The target is a short-chain dehydrogenase/reductase family oxidoreductase from the Pseudomonas syringae group: MAYSAAKGAIVQITKSLAEAYAPDNIRVNAVAPGWITTPLLAKIDDQPRIDRLLSRTPMRRFGSAEEVAKVIAFLASDAASFVTGVVLPVDGGYLTSAI

The starting binder is a nanobody: QVQLVESGGGLVQPGGSLRLSCAASGSLSSINRIGWYRQAPGKQRELVAHISSGGSTYYADSVKGRFTISRDNAKNTVYLQMNSLKPEDTAVYYCNELSLYLLGGYFIVLLSPNSWGQGTQVTVSS

Here is the predicted structure of the unmutated complex.
Amino acid sequence: MAYSAAKGAIVQITKSLAEAYAPDNIRVNAVAPGWITTPLLAKIDDQPRIDRLLSRTPMRRFGSAEEVAKVIAFLASDAASFVTGVVLPVDGGYLTSAI
Amino acid sequence: QVQLVESGGGLVQPGGSLRLSCAASGSLSSINRIGWYRQAPGKQRELVAHISSGGSTYYADSVKGRFTISRDNAKNTVYLQMNSLKPEDTAVYYCNELSLYLLGGYFIVLLSPNSWGQGTQVTVSS
């Protein structure tokens, strides 16, 4: 699937940048959002598609932009001072259910 | 190599206001995003707010609705307006570059701990 190949490349880019910048004390991480509620998504008149997405999401809901922003804030803080090279899914478990 | 200098801290009573300034030594336009951080005694530095060159903003839950970040490119300065201050806001406040960009639906976050300035002290006490 083209989606999976592109996401794999971003994971490798994140790890490579984290390794390259570590001597400079620069941390490099990524956040991978899952299905996030947006005004556009709220207007979709396709309940069977929405139900299929929710059925594949263990937490049985869409995430919010605010939930993603809070994870970014954590990665940018001293609380994550020893965290580098990670790609962190914020997807309600979606990726684990697909496998 | 733009240096960022914090100012505007001080002593204020609960409920009061302060305006912090983050002045750049060079062109602010070369900096994608500026974040305000704070570090209370014995605690880790936390991100409080950030603003992009395009003006989009983020606020931590603990300050949302009370703090406003703004950017004046003509003055090469980013401001943090702090209203309704609480004793819990007592900290040294720092500004720093935050590199955040979108690649293939992923948000890539880069942060350098080595570019911190001296900060500006904010003390909120009755």

The site is a target strand, Ile26 to Pro33, and its neighbouring helices and loops. The binder's CDR3 loop pairs with this strand backbone to backbone, while its framework and CDR2 meet target Glu66 to Asp78. Numbering is sequential along each chain, and residues are the binder's unless called the target's. Nothing is measured in a lab: structures and outcomes alike are computed.

What happens with glycine in place of Leu100, tryptophan in place of Leu110 and tyrosine in place of Asn114?

Prediction: The mutant scores far below the starting design, which remains the incumbent. Leu100 rests on target Ile72, and Leu110 on target Tyr21, Ile26 and Val28. Lost packing or crowding could be responsible, but the mutant cannot be placed reliably.

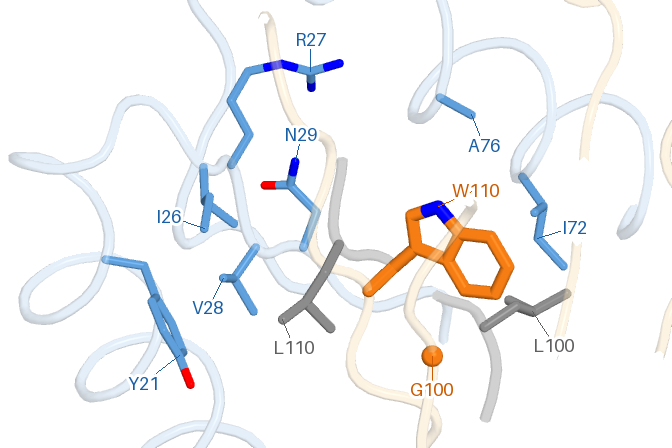
Trp110 and Gly100 overlaid on the earlier pose near target Ile26, Val28 and Ile72, with old side chains gray, new ones orange and target residues blue. In every panel, a dashed line is a polar contact in that particular model; the text follows the consensus of the predictions, so the two can differ.

How about aspartate in place of Tyr101, phenylalanine in place of Val109 and glutamine in place of Leu111?

Prediction: Predicted affinity is far lower. Val109 and Leu111 form backbone hydrogen bonds with target Asn29 and Arg27. The mutations may disturb this pairing, though no trustworthy structure emerges.

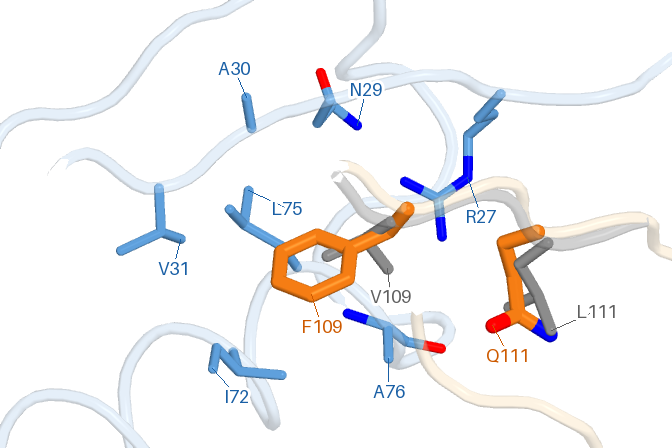
Phe109 and Gln111 beside target Arg27, Asn29 and Ala76.

What does methionine in place of Tyr106 do?

Prediction: The mutant scores level with the incumbent and is not kept. Methionine covers the same target Lys7, Ile10, Ala32 and Val87, so the aromatic ring seems dispensable.

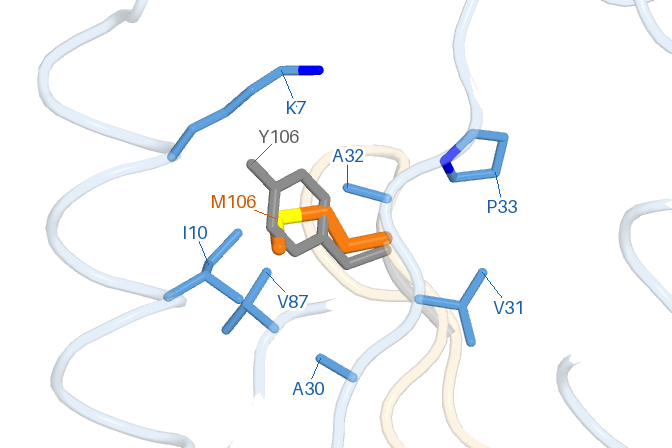
Met106 among target Lys7, Ile10, Ala32 and Val87.

What follows from lysine in place of Leu100, methionine in place of Leu111 and alanine in place of Ser112?

Prediction: Together they are expected to hurt. Lysine may bring charge against the nonpolar target Ile72, but the binder's placement is too uncertain to tell.

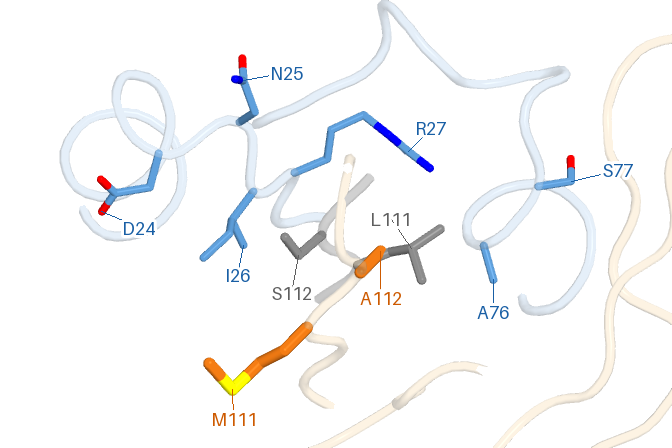
Met111 and Ala112 overlaid on the earlier pose near target Ile26, Arg27 and Ala76.

And asparagine in place of Ser112, alone?

Prediction: This mutant is predicted to bind more tightly and becomes the incumbent. Serine only grazes target Asp24, Asn25 and Ile26. The longer asparagine settles against target Ile26, which probably explains the gain, even as Asn114 loses its packing against target Asn25.

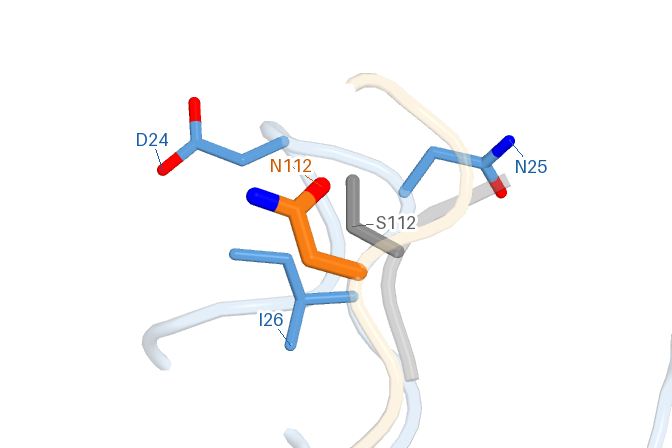
Asn112 beside target Asp24, Asn25 and Ile26.

What comes of aspartate in place of Tyr58, phenylalanine in place of Tyr106 and threonine in place of Leu111?

Prediction: The mutant scores below the incumbent. Phe106 keeps tyrosine's contacts, while Thr111 shifts its packing from target Ala76 to Arg27. In CDR2, Asp58 gives up most of the cover over target Ala69 and Ala73, a plausible cost on a nonpolar helix face.

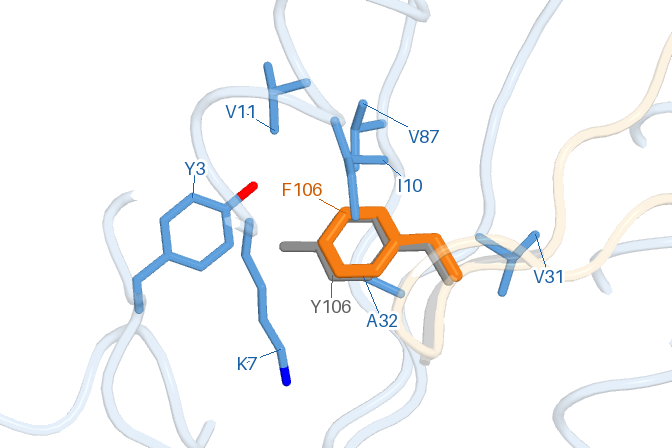
Phe106 among target Lys7, Ile10, Ala32 and Val87.

What of phenylalanine in place of Tyr58, alanine in place of Leu98 and valine in place of Leu103?

Prediction: The mutant is predicted to bind far more weakly, with no dependable placement. Leu98 and Leu103 touch target Ala76 and Ile10, so shortening both may remove support for CDR3.

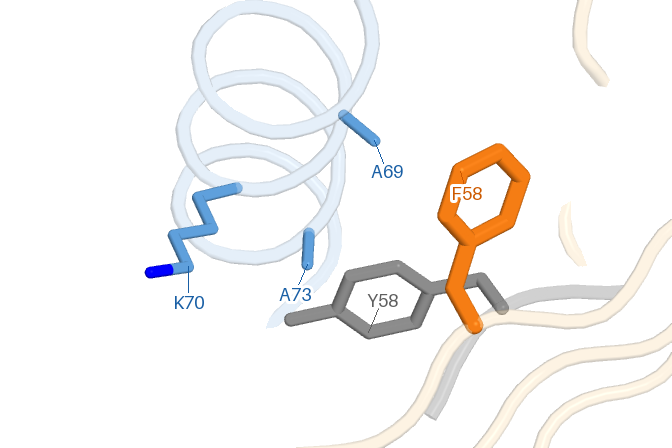
Phe58 near target Ala69, Lys70 and Ala73.

What if phenylalanine in place of Tyr58 comes with isoleucine in place of Leu110?

Prediction: Predicted affinity is about unchanged, and the incumbent stays. Phe58 still covers target Ala69 and Ala73, which points to the shortened leucines in the previous loss. Ile110 keeps target Val28 and releases target Ile26 without evident cost.

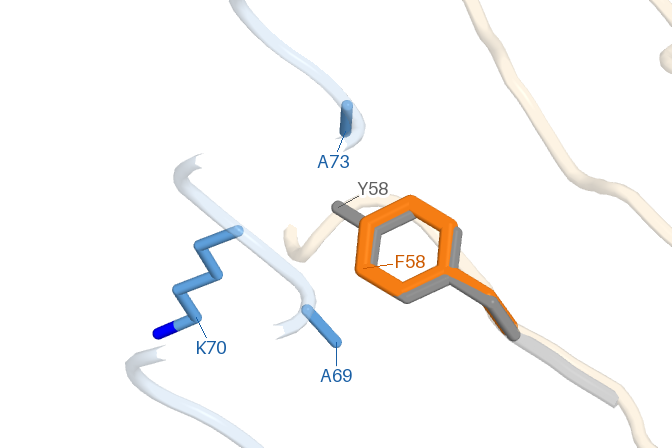
Phe58 beside target Ala69, Lys70 and Ala73.

How do serine in place of Gly105 and methionine in place of Phe107 fare?

Prediction: They score far below the incumbent, and no reliable complex results. Phe107 sits among target Pro33, Val68 and Ile72. Methionine may fill that hollow poorly, or serine may restrict a bend that glycine allows.

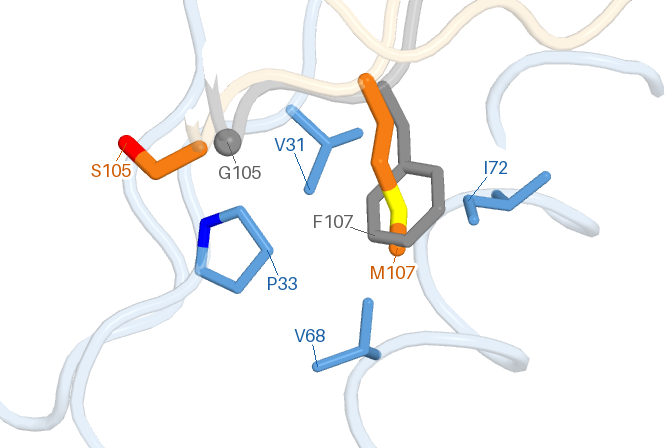
Met107 and Ser105 near target Pro33, Val68 and Ile72.

What about aspartate in place of Tyr101, glycine in place of Leu103 and aspartate in place of Asn114?

Prediction: These mutations are expected to hurt greatly. Tyr101 has no lasting target contact, whereas Leu103 meets target Ile10 and Asn114 bonds to the backbone of target Asp24. Losing either interaction could matter, but the mutant's uncertain position leaves the cause open.

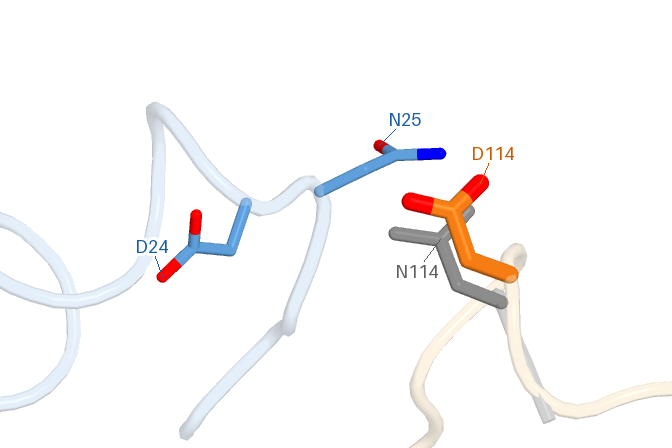
Asp114 overlaid on the earlier pose near target Asp24 and Asn25.

What results from serine in place of Leu110 and glutamate in place of Pro113?

Prediction: Predicted affinity is far higher, and both mutations are carried forward. Ser110 retains contact with target Val28. Glu113 gains a backbone hydrogen bond to target Asn25 and a salt bridge to target Arg27, despite the like charge of target Asp78 nearby. Proline lacks a backbone NH, so replacing it may extend the strand pairing. Tyr37 and Asn114 also gain hydrogen bonds, to target Ala76 and Asn25. Neither mutation is tested alone.

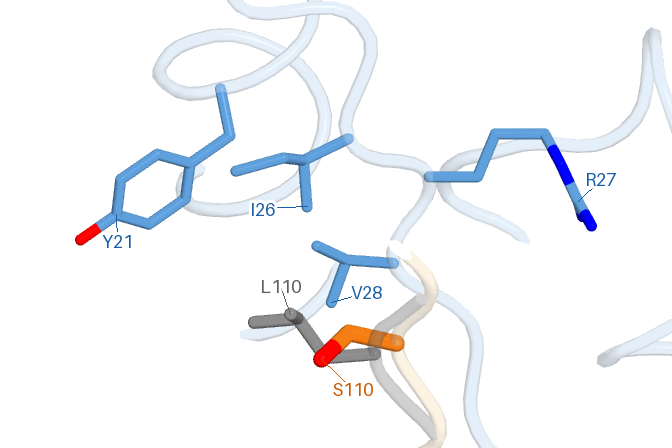
Ser110 near target Tyr21, Ile26 and Val28.

What happens with valine in place of Leu98, alanine in place of Gly105 and arginine in place of Tyr106?

Prediction: The mutant is predicted to bind far worse. Val98 scarcely reaches target Ala76, and Ala105, like glycine, only brushes target Pro33. Arg106 loses target Lys7 and Val87, perhaps because its positive charge suits neither.

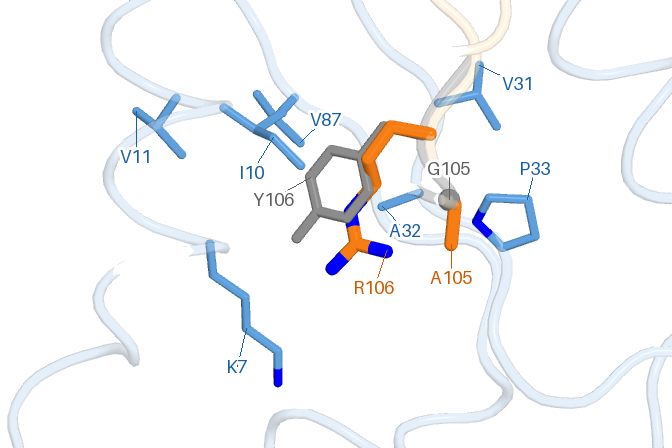
Arg106 and Ala105 near target Lys7, Ile10, Pro33 and Val87.

How about methionine in place of Leu98, leucine in place of Tyr101 and isoleucine in place of Leu111?

Prediction: The mutant scores above the incumbent and replaces it. Met98 largely leaves target Ala76, and position 101 still makes no steady contact. Ile111 keeps its backbone bond and adds packing against target Arg27 and Ala76. Isoleucine's branched side chain suits strands and may contribute, but the gain belongs to all three together.

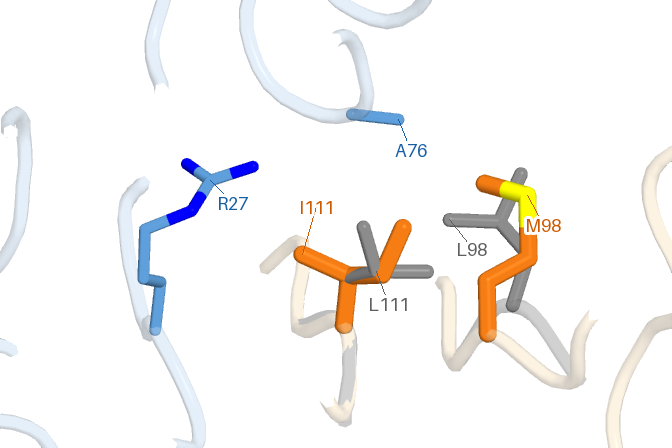
Ile111 and Met98 beside target Arg27 and Ala76.

What do leucine in place of Tyr58 and tyrosine in place of Phe107 do?

Prediction: Predicted affinity is lower. Leu58 loses hold of target Ala69 and Ala73. Tyr107 keeps phenylalanine's contacts but brings a hydroxyl into nonpolar surroundings, so either mutation could be costly.

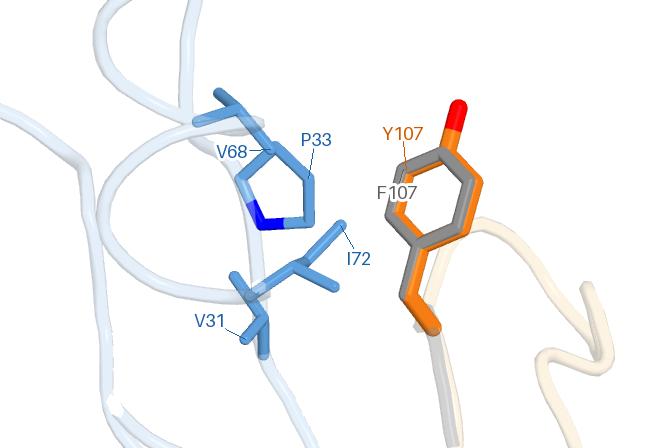
Tyr107 among target Val31, Pro33, Val68 and Ile72.

What of tryptophan in place of Tyr58, valine in place of Tyr106 and leucine in place of Glu113?

Prediction: The mutant scores about the same and is set aside. Trp58 holds target Ala73, and Val106 holds target Ile10 and Ala32. Leu113 trades the salt bridge for packing against target Arg27 and retains the backbone bond to target Asn25, suggesting that charge is not essential here.

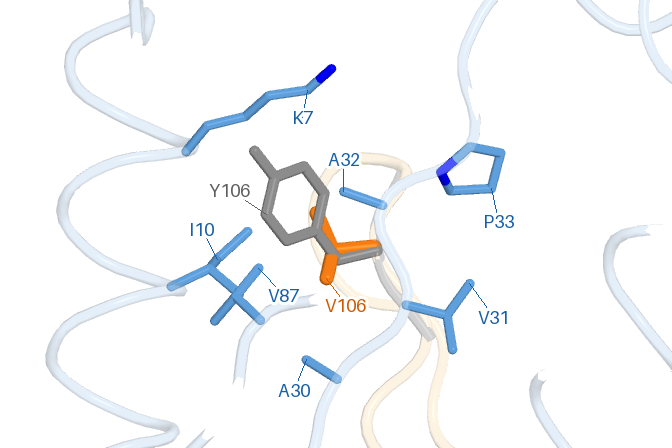
Val106 near target Ile10, Ala32 and Val87.

And serine in place of Asn114?

Prediction: The mutant is predicted to bind about equally well, so the incumbent stays. Serine keeps the hydrogen bond to target Asn25 and drops the one to target Asp24, which therefore seems to add little.

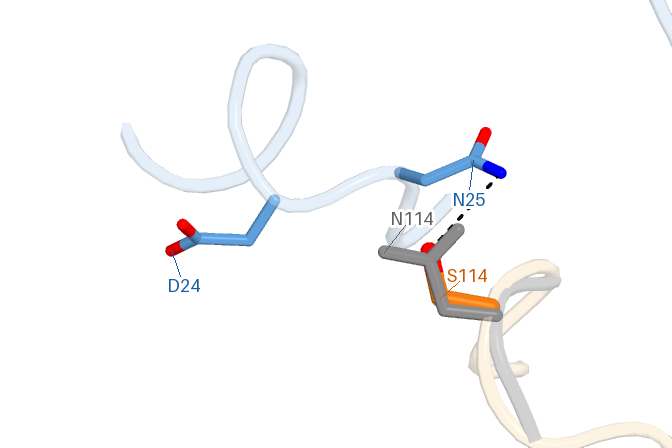
Ser114 beside target Asp24 and Asn25.

The best design carries Met98, Leu101, Ser110, Ile111, Asn112 and Glu113, and is predicted to bind far better than the start: QVQLVESGGGLVQPGGSLRLSCAASGSLSSINRIGWYRQAPGKQRELVAHISSGGSTYYADSVKGRFTISRDNAKNTVYLQMNSLKPEDTAVYYCNEMSLLLLGGYFIVSINENSWGQGTQVTVSS

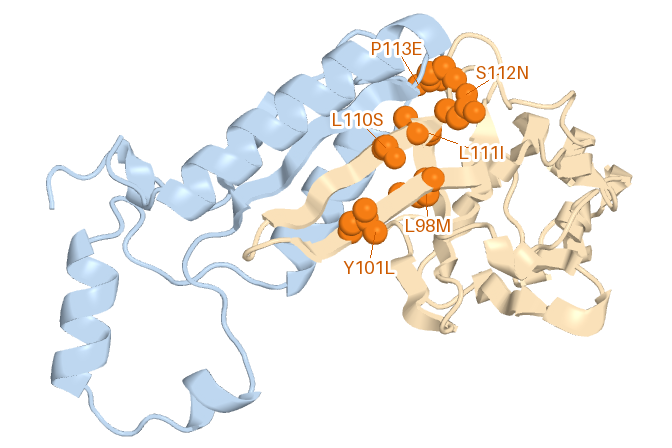
The final complex, with the target pale blue, the binder pale orange and the mutated side chains as orange spheres.

For this target, the predictions favor a CDR3 whose backbone at positions 107, 109, 111 and 113 pairs with target Val31, Asn29, Arg27 and Asn25. They favor asparagine at 112 and, judging from combined mutations, phenylalanine at 107, isoleucine at 111, a residue with a backbone NH at 113 and an aromatic ring at 58. Position 106 accepts several uncharged, hydrophobic side chains, while 110 and 114 can be small. Framework Arg45, Asp61 and Lys64 form salt bridges with target Asp78, Lys70 and Glu66, although no mutant tests them.

The predictions disfavor sets of mutations that shorten the leucines at 98, 100 or 103, put charge at 58, 100, 101 or 106, replace Gly105, or add bulky rings at 109 or 110. Because these mutations come in groups, each is a reason for caution whose individual cost is unknown.